# Fitting a nanobody to a D-Ala-D-Ala carboxypeptidase family protein

The starting design is a nanobody lying across a helix and neighbouring strands of its target, a Prevotellaceae metallohydrolase of the D-Ala-D-Ala carboxypeptidase family. All structures and binding effects here are computed predictions, not measurements.

Target: MLIAGYRSPQLNRKVGGAANSNHLTGCAVDIRTSGYEQAIVYAAILINYAKESQQEFDELLIERNRYGAVWVHFAVRPKDNRHRVNFINA

Starting nanobody: QVQLQESGGGLVQAGGSLRLSCAASGNISSSYAMGWYRQAPGKEREFVAGIVNDITIYADSVKGRFTISRDNAKNTVYLQMNSLKPEDTAVYYCAAYIVRSGETYWGQGTQVTVSS

Predicted starting complex, target first:
Amino acid sequence: MLIAGYRSPQLNRKVGGAANSNHLTGCAVDIRTSGYEQAIVYAAILINYAKESQQEFDELLIERNRYGAVWVHFAVRPKDNRHRVNFINA
Amino acid sequence: QVQLQESGGGLVQAGGSLRLSCAASGNISSSYAMGWYRQAPGKEREFVAGIVNDITIYADSVKGRFTISRDNAKNTVYLQMNSLKPEDTAVYYCAAYIVRSGETYWGQGTQVTVSS
């Protein structure tokens, strides 16, 4: 269940995204959740996947917008993966 | 397969603090998430706080007052509860989701009573 995967550079600028966004490269997914409980479970699954497969990752974020929607953002890069893990309250 | 034991509950006056602990034992060799829930008499169990890796999440009603933390060496999760209110009175349960099993395990609960 995905919200968004890829954004063109033109769309990314129109919606205020950063020029180097992982969505611009097609290496990110947003996974819709029913709330914090599901988001935490999804995050645990993704961390376990990365560990078991020896997959480097750039971002694992749990995000909430002003309407209360919660999703999990997971991103990988070909190199320079940051292993950034955080909660973002938008 | 996984056993959870809460401790640290008790009686405290409004404005006071308590620290809850949840020790996990058994087969927890995979990645896992942990959380705290509470249930007041006559109410449904509600999510309080959760932790996965370094991500911490809080219910709006406790944000800024409660802090969840984890000691991975001891397989123990803590809930520091500050500025307690009578509305925080409940049985507090810890829960662990174990990725390898796909199962959620629950503790037996610890009573927290906040007097006005």

Numbering runs sequentially along each chain, without antibody conventions. The binder's CDR2 loop spans helix and strands, while CDR1 and CDR3 meet the helix. In its framework, Phe47 rests against the target, Tyr37 hydrogen-bonds to target Glu37, and Asp60 pairs with target Arg64. Each round mutates the best design so far and is judged against it.

## Round 1

Problem: Binder Tyr32 in CDR1 grazes target Ala44, and Ile55 in CDR2 packs against target Ile62, Val85 and Asn86. What does Y32F/I55Y do?

Solution: The pair is predicted to weaken binding. Phe32 makes no steady contact, while Tyr55 reaches target Ile47, Phe57 and His83 and keeps Val85. The binder shifts, losing its framework contacts with target Glu37.

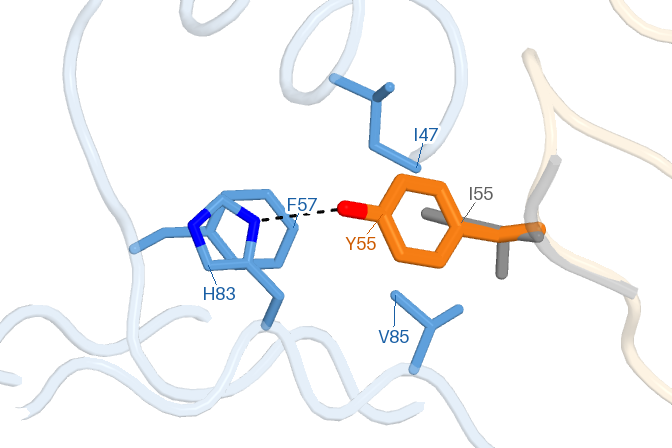
I55Y near target Ile47, Phe57, His83 and Val85, with the old binder overlaid on the new pose; old side chains are gray, new ones orange and target residues blue. The close-ups each come from a single predicted structure, whose polar contacts are dashed; some don't hold up in repeat predictions, and the text doesn't count them.

## Round 2

Problem: What happens with I55Y alone, at that same strand contact?

Solution: This is also predicted to impair binding. Tyr55 touches target Ile47 and Val85, and the binder again shifts away from target Glu37. The ring is probably too bulky for the isoleucine's place.

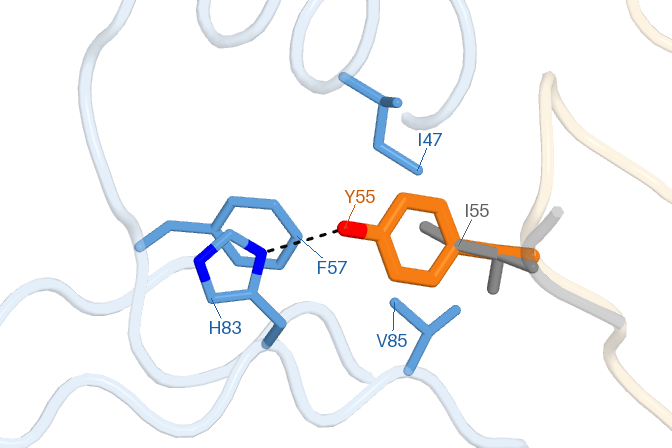
I55Y near target Ile47, Phe57, His83 and Val85, old binder overlaid on the new pose.

## Round 3

Problem: Binder Ser30 in CDR1 brushes target Asn48. How does S30E fare?

Solution: Predicted binding is essentially unchanged, so Ser30 stays. Glu30 forms a salt bridge with target Lys51, but an exposed charge pair may only repay the cost of displacing water.

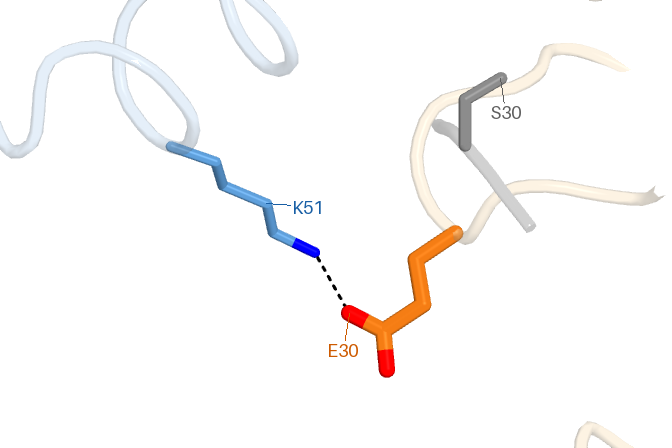
S30E with target Lys51, old binder overlaid on the new pose.

## Round 4

Problem: In CDR2, Asn53 touches target Ile47 and Val85, while Ile57 sits among target Tyr36, Ile40, Ile62 and Phe87. What follows from N53E/I57L?

Solution: The pair is predicted to improve binding and is carried forward. Glu53 keeps Ile47 and forms a salt bridge with target Lys51; Leu57 retains the same hydrophobic neighbours. Charge pairing, a better fit or both could be responsible.

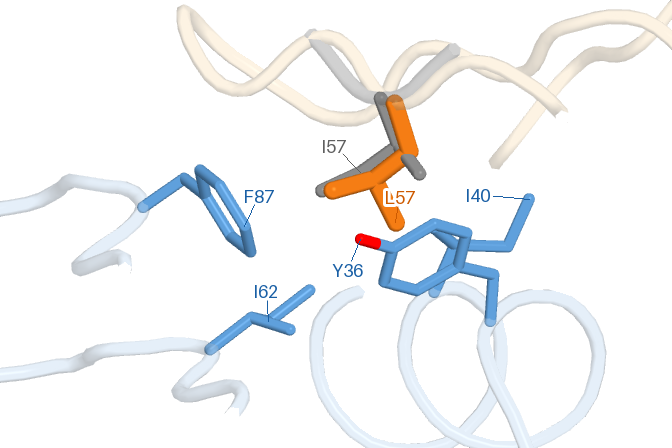
I57L among target Tyr36, Ile40, Ile62 and Phe87.

## Round 5

Problem: Binder Leu57 occupies that hydrophobic pocket, and Tyr97 in CDR3 lies on target Val41 and Ile45. What about L57V/Y97E?

Solution: Together they are predicted to weaken binding severely, and no reliable pose emerges. Valine may underfill the pocket, and glutamate puts charge against a nonpolar surface; their effects cannot be separated.

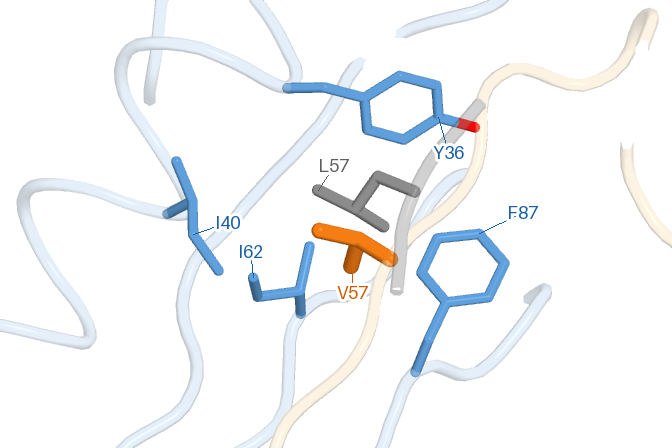
L57V with target Tyr36, Ile40, Ile62 and Phe87.

## Round 6

Problem: In CDR2, Val52 packs against target Ile40, Ala43 and Ala44, while Asp54 has no steady partner. What does V52L/D54E change?

Solution: It is predicted to strengthen binding, and both mutations stay. Leu52 additionally reaches target Ile47, while Glu54 skims target Val85. Fuller coverage of the helix is a plausible reason, though neither mutation is tested alone.

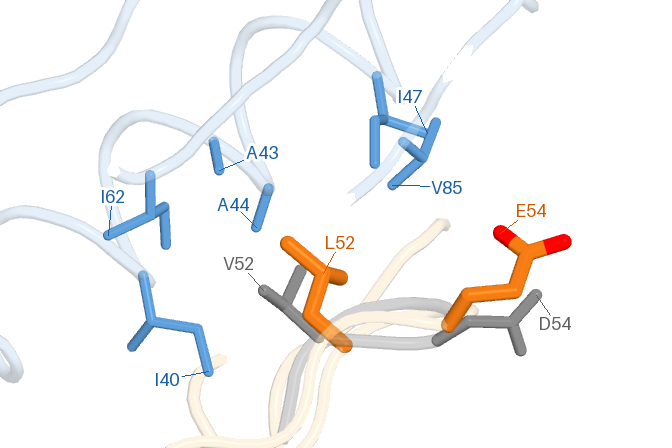
V52L/D54E with target Ile40, Ala43, Ala44, Ile47, Ile62 and Val85.

## Round 7

Problem: Binder Tyr32 now has no steady target contact. Does Y32D matter?

Solution: This mutation is predicted to improve binding and joins the best design so far. Asp32 only grazes target Asn48, but neighbouring Ser31 gains a hydrogen bond to target Lys51. The effect may be indirect, with the small acidic residue helping CDR1 settle near the lysine.

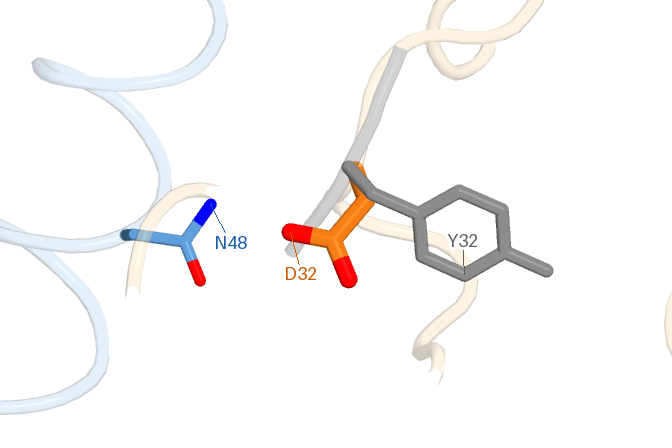
Y32D beside target Asn48.

## Round 8

Problem: Binder Glu53 touches target Ile47 and pairs with Lys51; binder Leu57 fills its pocket. What is the effect of E53Q/L57I?

Solution: The combination is predicted to impair binding. Neutral Gln53 loses the salt bridge, binder Ser31 loses its bond to Lys51, and Ile57 misses target Ile62. Any of these could contribute.

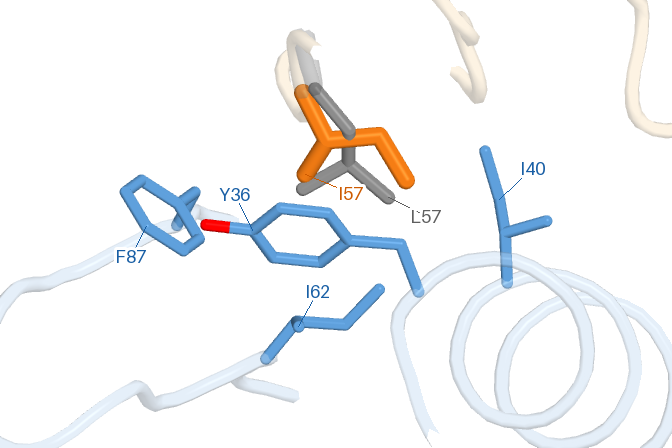
L57I among target Tyr36, Ile40, Ile62 and Phe87.

## Round 9

Problem: Val99 in CDR3 packs against target Ala44, Ile45 and Asn48, and Leu57 holds the pocket. How does L57M/V99I compare?

Solution: It is predicted to weaken binding sharply. Both new residues keep their predecessors' partners, although binder Phe47 leaves target Glu37. The contacts hardly explain so large a drop.

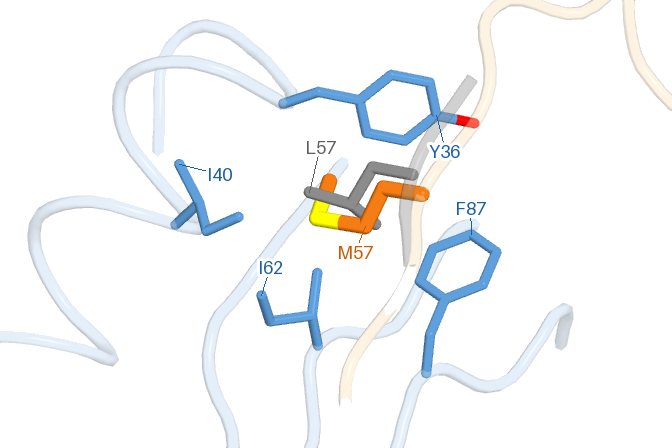
L57M among target Tyr36, Ile40, Ile62 and Phe87.

## Round 10

Problem: Binder Tyr97 rests on target Val41. What does Y97L do?

Solution: This single mutation is predicted to impair binding greatly, leaving no dependable pose. Hydrophobicity alone seems insufficient; the broad ring may cover the helix or support CDR3.

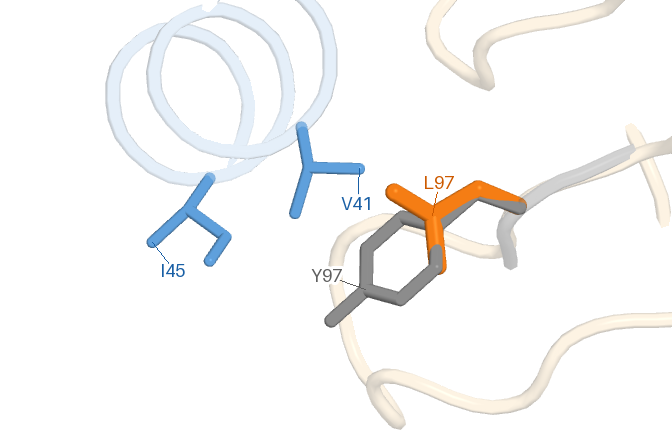
Y97L near target Val41 and Ile45, the variant overlaid on the earlier pose.

## Round 11

Problem: With binder Leu57 in its pocket and Val99 against the helix, what comes of L57I/V99R?

Solution: The pair is predicted to weaken binding drastically, and the binder finds no convincing placement. Long, charged arginine probably suits the snug helix site poorly, though Ile57 may share the blame.

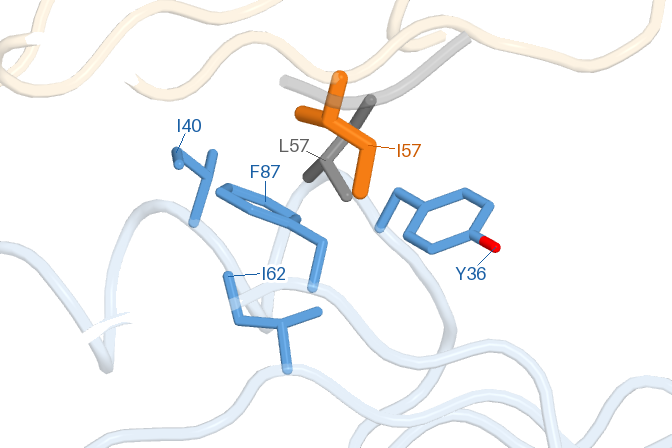
L57I with target Tyr36, Ile40, Ile62 and Phe87.

## Round 12

Problem: Binder Ile55 and Leu57 both touch target Ile62, among their other partners. What does I55V/L57I bring?

Solution: These mutations are predicted to impair binding heavily. Val55 trades target Ile62 for Phe87, Ile57 loses target Ile40, and binder Glu53 leaves target Ile47. Small shape changes appear to loosen CDR2's packing.

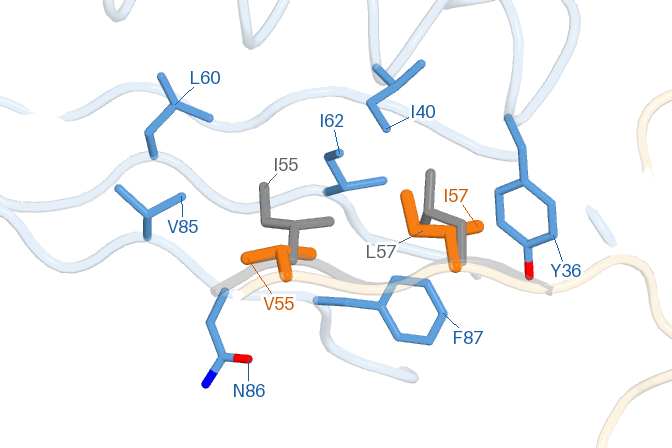
I55V/L57I with target Tyr36, Ile40, Leu60, Ile62, Val85, Asn86 and Phe87.

## Round 13

Problem: Binder Val99 meets target Ala44, Ile45 and Asn48. What about V99I alone?

Solution: It is predicted to weaken binding despite unchanged partners, perhaps because the extra carbon crowds the helix. The steeper fall in round 9 suggests that Met57 carries its own cost.

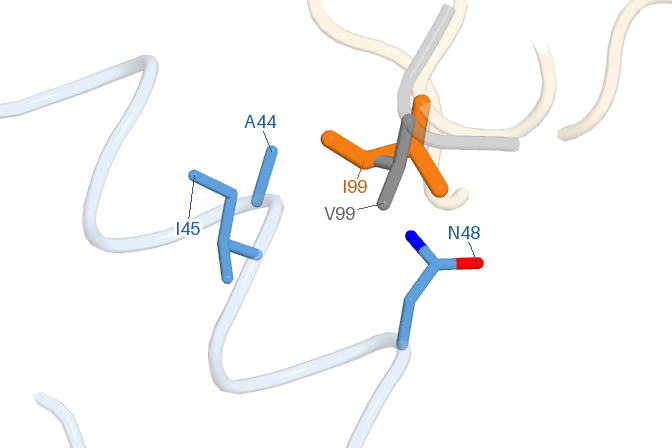
V99I against target Ala44, Ile45 and Asn48.

## Round 14

Problem: Ser29 in CDR1 has no steady contact, while binder Ile55 lies on target Ile62, Val85 and Asn86. How does S29T/I55L fare?

Solution: The pair is predicted to impair binding. Thr29 stays clear of the target and Leu55 keeps the same partners, so the contacts offer no explanation.

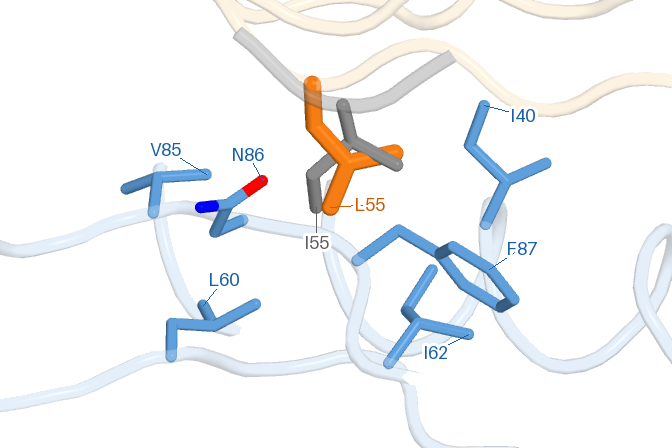
I55L with target Ile40, Leu60, Ile62, Val85, Asn86 and Phe87.

## Round 15

Problem: Ile51 in CDR2 brushes target Ile40, near Leu57's pocket. What follows from I51M/L57I?

Solution: Together they are predicted to weaken binding considerably. Met51 remains marginal to the interface, and Ile57 again misses target Ile62. Poorer pocket filling or an altered loop shape could be responsible.

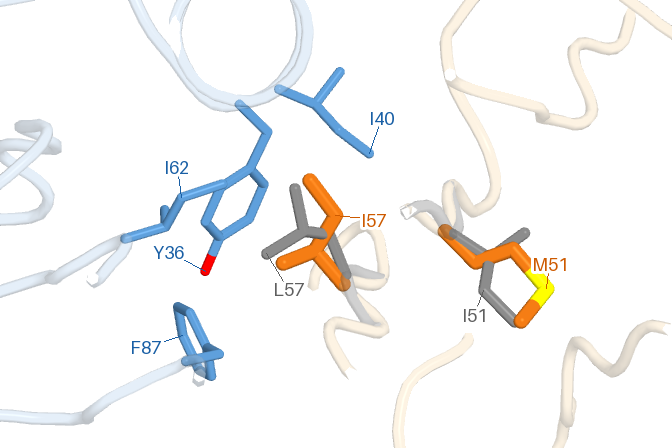
I51M/L57I with target Tyr36, Ile40, Ile62 and Phe87.

## Round 16

Problem: Binder Asp32 grazes target Asn48, which binder Val99 touches along with Ala44 and Ile45. What does D32N/V99L do?

Solution: This is predicted to impair binding markedly. Asn32 has no steady contact, and Leu99 loses Ala44. Both the lost charge and the larger side chain at 99 may matter.

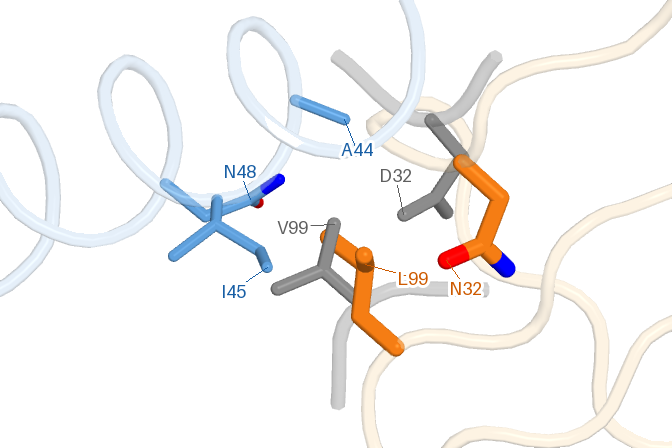
D32N/V99L with target Ala44, Ile45 and Asn48.

## Round 17

Problem: Binder Ser31 hydrogen-bonds to target Lys51 and, through its backbone, to target Asn48. What happens with S31I?

Solution: The mutation is predicted to weaken binding. Ile31 makes no steady contact, and binder Ala33 leaves target Ile40. Isoleucine lacks a hydroxyl, and its bulk probably displaces the loop.

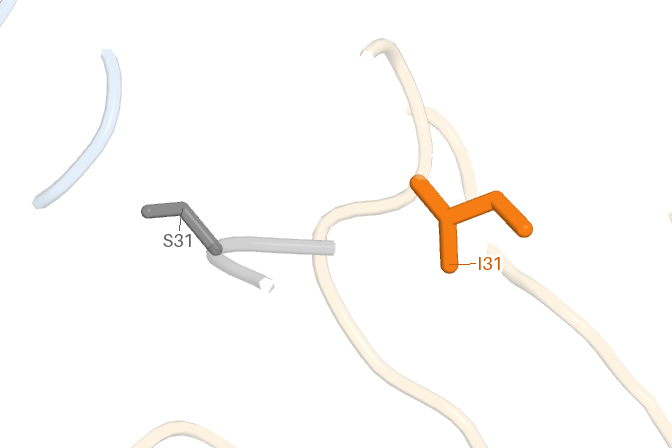
S31I, with the old binder overlaid on the new pose and no target residue close enough to draw.

## What this target wants

The best design overall comes from round 7. It carries Y32D/V52L/N53E/D54E/I57L and is predicted to bind far more strongly than the start.

Final nanobody: QVQLQESGGGLVQAGGSLRLSCAASGNISSSDAMGWYRQAPGKEREFVAGILEEITLYADSVKGRFTISRDNAKNTVYLQMNSLKPEDTAVYYCAAYIVRSGETYWGQGTQVTVSS

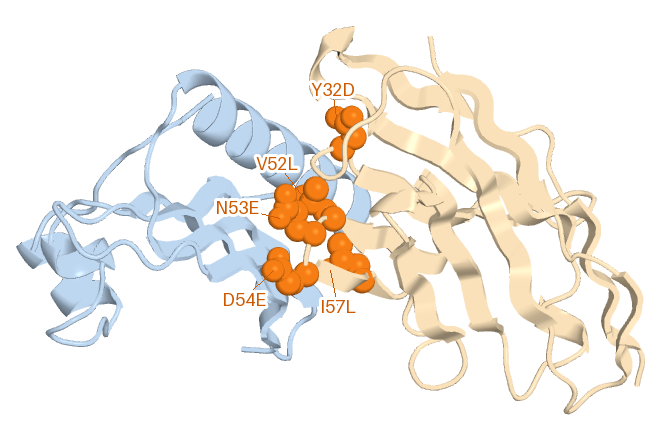
The final complex, target pale blue and binder pale orange, with side chains that differ from the start as orange spheres.

The predictions favor a closely fitted hydrophobic core in CDR2: Leu52 on the target helix, Ile55 on the strands, and Leu57 among target Tyr36, Ile40, Ile62 and Phe87. In CDR3, they favor aromatic Tyr97 over target Val41 and compact Val99 beside target Ala44 and Ile45.

At the polar edge, they favor small, hydrogen-bonding Ser31 and acidic Glu53 facing target Lys51, with Asp32 nearby. The framework keeps its contacts with target Glu37 and Arg64, though these positions go untested.

The predictions argue against a ring at binder position 55, extra bulk at 31 or 99, and losing the ring at 97. Even conservative swaps deserve caution: every variant replacing Leu57 is predicted to bind more weakly, although each also carries another mutation.